Scientist: The target is an (S)-ureidoglycine aminohydrolase cupin domain-containing protein from Alphaproteobacteria: MTTIYSNVKDDAGRIKAAVAENGAQSYRRMVWEDQGNSDTAVKAAVWIAEPGVYPYPARALEETFVVMEGEADCRIGEGEKRRIGPGTIVVVPKGATAWLEVLTSFRKFAMVVPKP

The starting antibody Fv, with heavy (HC) and light (LC) chains each numbered sequentially: VH: EVQLQQSGPELVQPGASVKISCKTSGYTFTDLYIHWVKQSHGKSLEWIGGIYAGTGSTSYKQSFKDKATLTVDKSSSTAYMELNSLTSEDSAVYYCATKQWRYWGQGTLVTVSA VL: DILLTQSPAILSVSPGERVSFSCRASQSIDNFLHWFQQRINGSPRLLIEYASTLESGIPSRFSGSGSGTDFTLTINSVESEDIADYYCQQVDELPWTFGSGTKLEIK

This is the structural model for those sequences.
């Protein structure tokens, strides 16, 4: 077990992530990734995006995220569209799709933990 | 489930314009990003551009910037593509697609007669 | 623009055979690649998103693999309904681009 200190605003080592429908590039910075297959890996990351509609395919695992900066509109599965902003916590169920429209420069911290 | 119904085939003369419609149903129209794709003679697919129905904001492939104009009509939940100054090179099937490429219209055949 | 090269242009196989389609990108696109099926007179149908994720409603005999520049679509046991053209598409950067396609024929 290793103690990690990481600031959500630290962008060092970020890598390219999903591209929005309008071509805007997002980035992911891994905070922690346990070695395993997709069903057993624990991952924690900061996601950084500019305005656009981003793909959010069905998750293999439940994802919890908190918005740190910016605003977006979010729909989980067939649910109601909700405005999310700093401090909003969203739990995306395993297997759910989502719709995410990033409205401003945006940053969230997300974690997935396997639940065997 | 999103459905995309395109307008019917067009036979047009060189130099004319054509406006193809793509009527959507089964989803909130203003949340859709609608792509337009050209396919010549059942060959490779070529992205023309896209439009976000919520704002009307467009992106175009550079080679189509002077050829195609994308618009939407929110009141009828319909996207449009207008092709101008048609030549035989524009003869193709044109598709609309949405929901990150998951739903496609049936295609609109445009034939530019010699 | 990112060029996608599909090979071979035509695959001719017997029913029940395993078949693989190749797509090569002119630069790394990570896993930002989709696969489509298009039957004669039909619209493109999304099979695989992001290199390996099977779309809902697509038979499990289809699978995708690869990352970076080299990608493969596989049909484990070809069925007659799989006669179609198959296209890859990159979604890494504008403009979105497609490969030239591979035609699957059944002997």

All structures here are predicted, and the binding outcomes are computed from their interfaces rather than measured.

What does Y to V at LC position 50 do?

Colleague: LC Y50, in CDR-L2, rests against target P55 and P57. The mutant comes out far behind in the prediction, with no reliable docking. In this setting, a short, branched side chain may be a poor substitute for the ring.

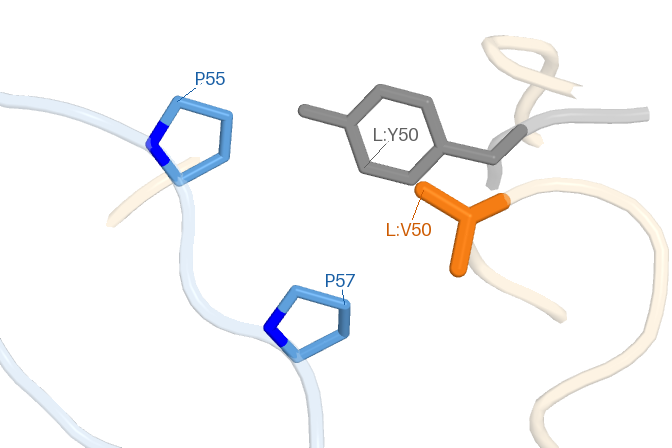
Y to V at LC position 50, with the old side chain gray, the new one orange and target P55 and P57 blue. The close-ups each come from a single predicted structure, whose polar contacts are dashed; some don't hold up in repeat predictions, and the text doesn't count them.

Scientist: And Q to N at HC position 100?

Colleague: HC Q100, in CDR-H3, touches target E21 and P55 and makes a backbone hydrogen bond to E21. Predicted affinity is about unchanged, so the starting design remains the template. Asparagine keeps the bond but loses the packing, suggesting that glutamine's packing adds little.

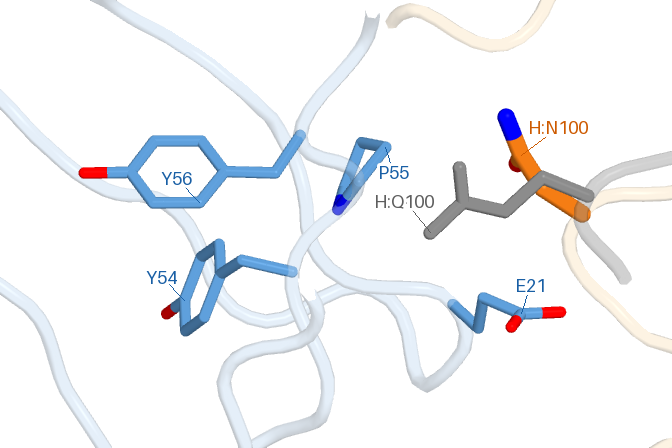
Q to N at HC position 100, with target E21, Y54, P55 and Y56.

Scientist: What about Y to R at HC position 52?

Colleague: This CDR-H2 tyrosine lies against target V53 and E101, hydrogen-bonding to the latter. The mutant scores level with the template and is not kept. Arginine still touches V53 and forms a salt bridge with E101, a gain perhaps offset by HC H35 losing its hydrogen bond to target E21.

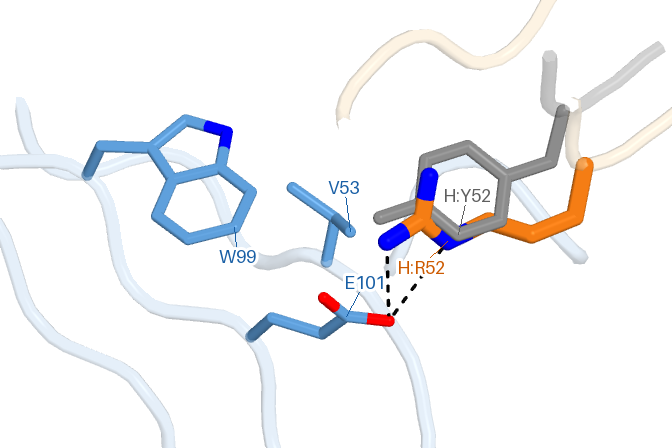
Y to R at HC position 52, with target V53, W99 and E101.

Scientist: How does L to K at LC position 94 fare?

Colleague: LC L94, in CDR-L3, sits against target G23. The replacement is predicted to destabilize the complex greatly, and no dependable binding mode emerges. Close packing against a glycine probably leaves little room for a long, charged side chain.

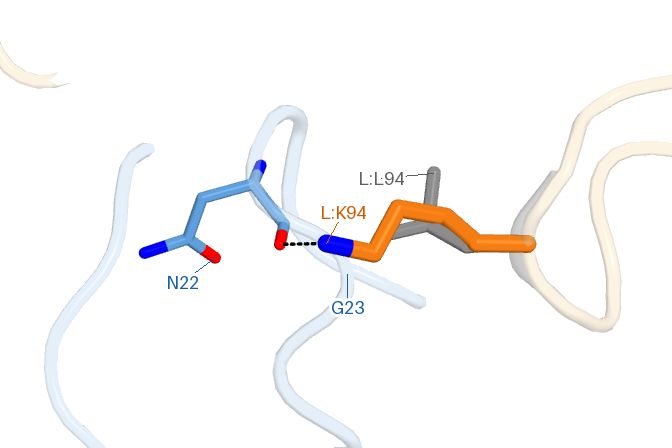
L to K at LC position 94, with target N22 and G23.

Scientist: And Y to L at HC position 33?

Colleague: HC Y33, in CDR-H1, packs against target E21 and N22. Predicted binding is much weaker, and the antibody's placement becomes uncertain. Leucine may lack the flat surface and polar tip that suit this polar loop.

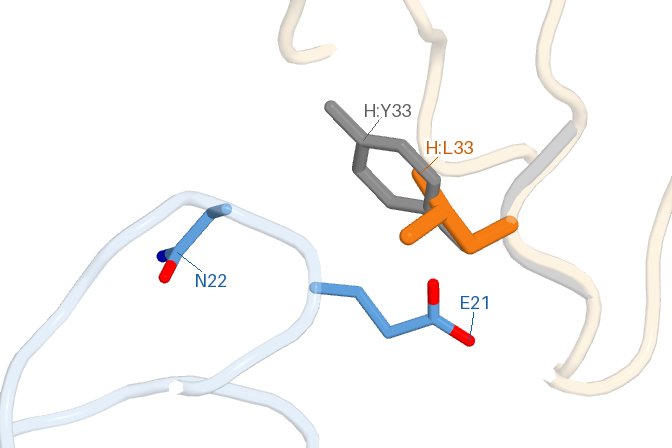
Y to L at HC position 33, overlaid on the template's pose, with target E21 and N22.

Scientist: What happens with Y to F at HC position 27?

Colleague: This CDR-H1 tyrosine hydrogen-bonds to target R75. The mutant scores below the template. Phenylalanine lacks the hydroxyl and makes no lasting target contact, though that alone does not establish the lost bond as the cause.

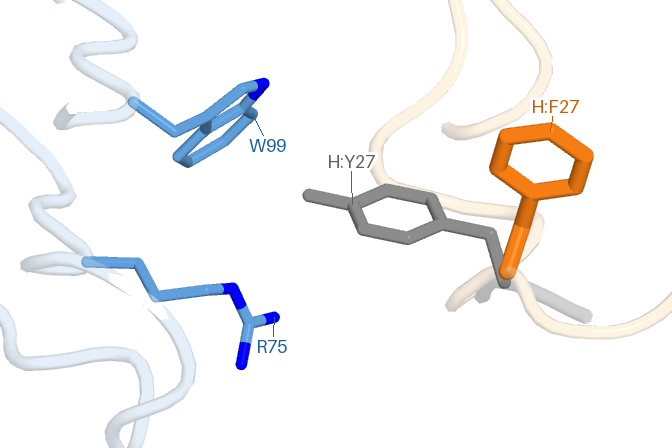
Y to F at HC position 27, with target R75 and W99.

Scientist: What about Y to R at HC position 33?

Colleague: This removes the ring lying against target E21 and N22. Predicted affinity decreases sharply, with no trustworthy arrangement of the complex. Arginine could in principle pair with E21, but charge apparently cannot stand in for tyrosine's shape.

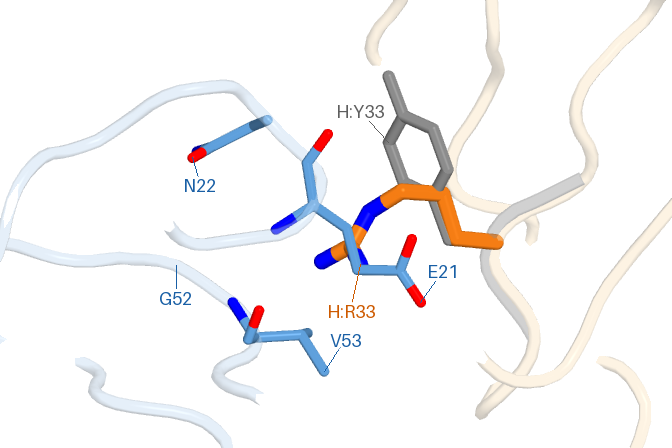
Y to R at HC position 33, overlaid on the template's pose, with target E21, N22, G52 and V53.

Scientist: And Y to I at HC position 33?

Colleague: The same contacts with target E21 and N22 are at stake. The mutant scores far below the template and again fails to dock convincingly. Three nonaromatic replacements now suggest that the ring, its hydroxyl or both matter here.

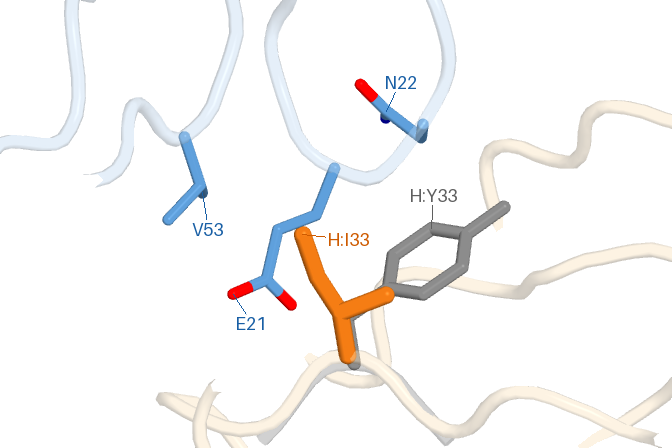
Y to I at HC position 33, with target E21, N22 and V53.

Scientist: What does D to I at LC position 92 do?

Colleague: LC D92, in CDR-L3, only grazes target V19 and Q25. Predicted binding is far weaker, leaving no reliable structure to inspect. Such slight contacts do not explain the loss; aspartate might support the loop's shape or supply a useful charge.

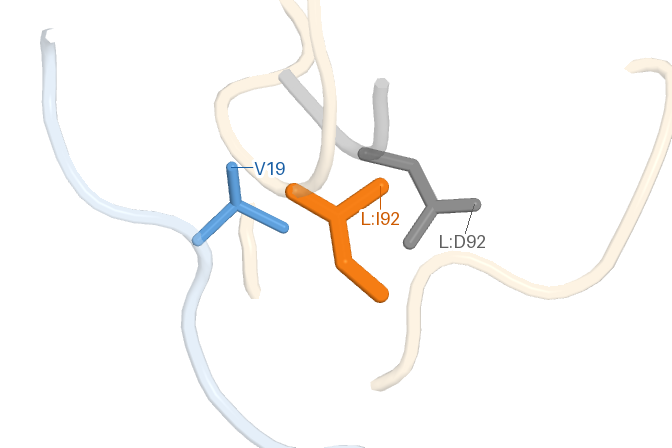
D to I at LC position 92, with target V19.

Scientist: How about Y to E at LC position 50?

Colleague: The tyrosine covers target P55 and P57. The mutant comes out about even in the prediction, and the template stays. Glutamate makes no persistent target contact, so packing a ring against these prolines seems dispensable.

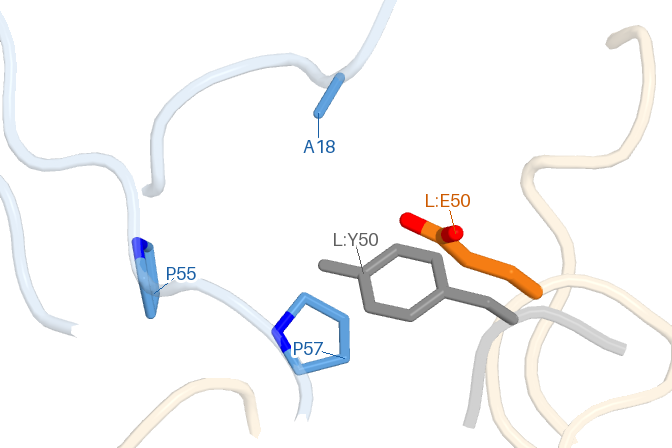
Y to E at LC position 50, with target A18, P55 and P57.

Scientist: And L to V at LC position 94?

Colleague: The leucine contacts target G23. Predicted affinity decreases steeply, and the antibody cannot be placed with confidence. Valine is also hydrophobic, but shorter and branched nearer the backbone, so leucine's reach and shape probably count.

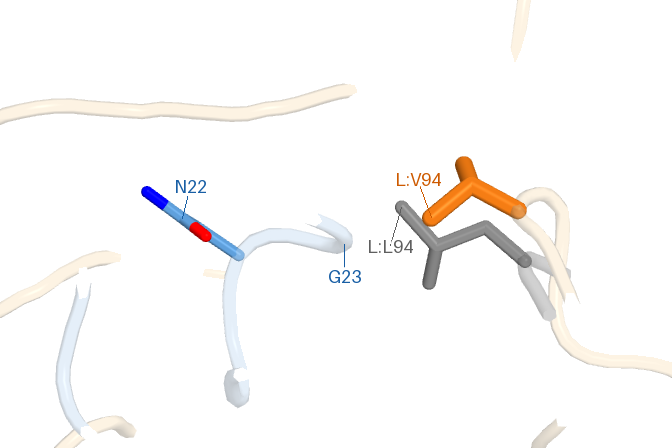
L to V at LC position 94, with target N22 and G23.

Scientist: What comes of Y to T at HC position 27?

Colleague: The tyrosine supplies that hydrogen bond to target R75. Predicted binding is about the same, and the replacement is not adopted. Threonine has no stable target contact. HC Q100 gains a hydrogen bond to target E21, while LC F32 loses target A18 and LC Y50 loses both prolines. The R75 bond thus appears nonessential, and the contacts do not clearly explain why threonine is tolerated when phenylalanine is not.

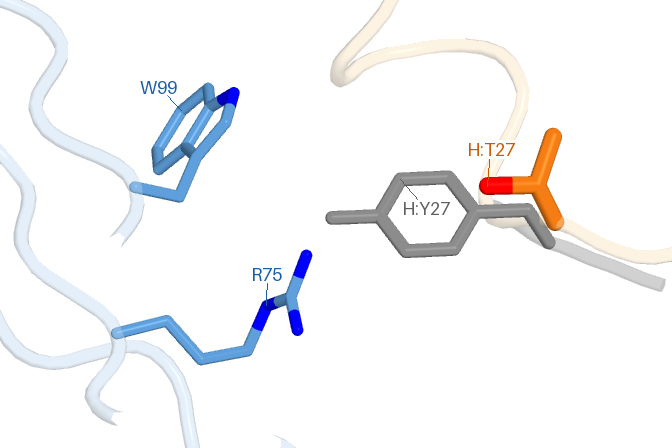
Y to T at HC position 27, with target R75 and W99.

Scientist: What about K to L at HC position 99?

Colleague: HC K99, in CDR-H3, just brushes target E21. The replacement is predicted to stabilize the complex, and this mutant becomes the template. Leucine makes no consistent target contact, so the benefit is probably indirect, perhaps through the loop's conformation.

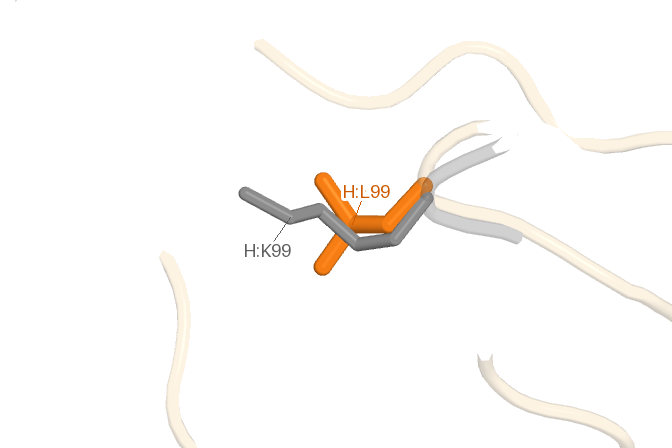
Close-up of K to L at HC position 99.

Scientist: And Q to F at HC position 100?

Colleague: In the current template, HC Q100 touches target P55 and hydrogen-bonds to the backbone of target Y54. Predicted affinity increases, and the replacement joins HC L99 in the template. Phenylalanine packs against target E21, V53, Y54 and P55, with a backbone hydrogen bond to E21. Its broad ring likely fills this patch more fully than either amide does.

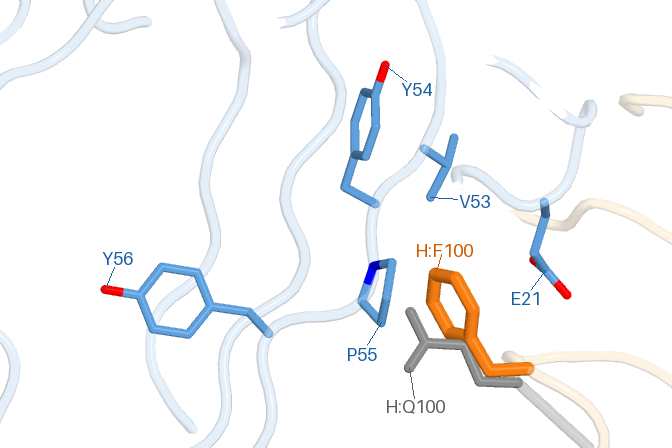
Q to F at HC position 100, with target E21, V53, Y54, P55 and Y56.

Scientist: What does Y to V at LC position 50 do in this template?

Colleague: LC Y50 still rests on target P55 and P57. The mutant comes out ahead in the prediction and is kept. Valine touches P57, which the framework residue LC E49 now also reaches. HC Y33 loses its contact with target N22, and LC D92 loses a salt bridge with target K16. This same replacement scores far below the starting design when made alone, so context matters. Possibly HC F100 now covers P55 well enough for a smaller neighbor to fit, but its role is not separated from that of HC L99.

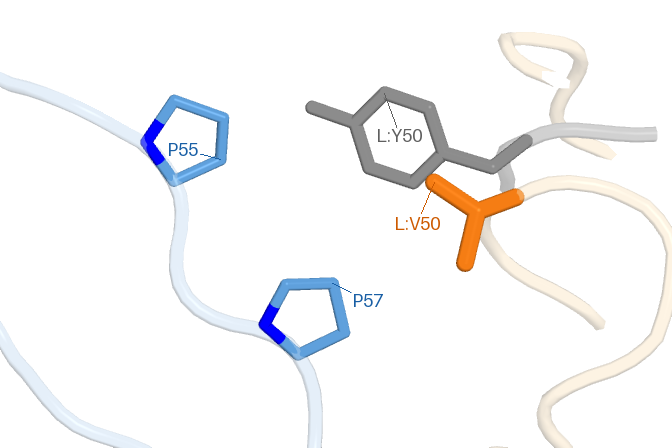
Y to V at LC position 50, with target P55 and P57.

Scientist: Which design is best overall?

Colleague: The one combining HC L99, HC F100 and LC V50, which scores far above the start and has a confidently predicted interface: VH: EVQLQQSGPELVQPGASVKISCKTSGYTFTDLYIHWVKQSHGKSLEWIGGIYAGTGSTSYKQSFKDKATLTVDKSSSTAYMELNSLTSEDSAVYYCATLFWRYWGQGTLVTVSA VL: DILLTQSPAILSVSPGERVSFSCRASQSIDNFLHWFQQRINGSPRLLIEVASTLESGIPSRFSGSGSGTDFTLTINSVESEDIADYYCQQVDELPWTFGSGTKLEIK

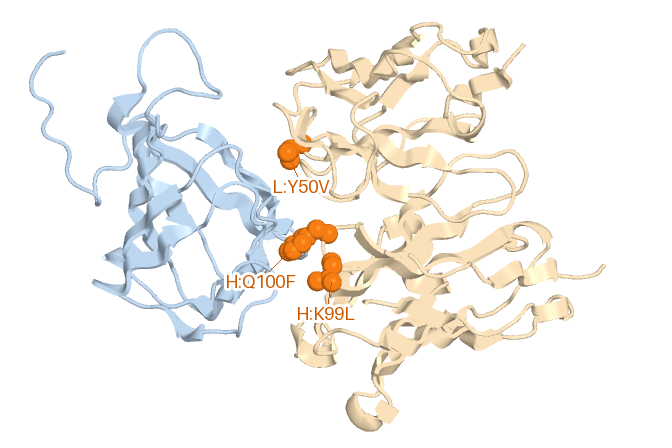
The whole final complex, with the target pale blue, the binder pale orange and side chains that differ from the start as orange spheres.

Scientist: So what does this target want from a binder?

Colleague: The predictions favor surrounding target E21. HC Y33 packs against it and hydrogen-bonds to its backbone, HC H35 adds another hydrogen bond, and the aromatic HC F100 spans target E21, V53, Y54, P55 and W99. Beside that ring, leucine is preferred to lysine at HC position 99. The acidic HC D31 pairs with target R75 and K81, while HC Y27 and Y52 hydrogen-bond to target R75 and E101, respectively.

On the light chain, the favored design offers mostly hydrophobic packing: LC F32 on target A17 and A18, LC W96 on target V19 and E21, and LC L94 on target G23. A small valine at LC position 50 suits target P57, but only alongside the two CDR-H3 replacements.

The predictions argue against leucine, isoleucine or arginine at HC position 33, phenylalanine at HC position 27, lysine or valine at LC position 94, and isoleucine at LC position 92.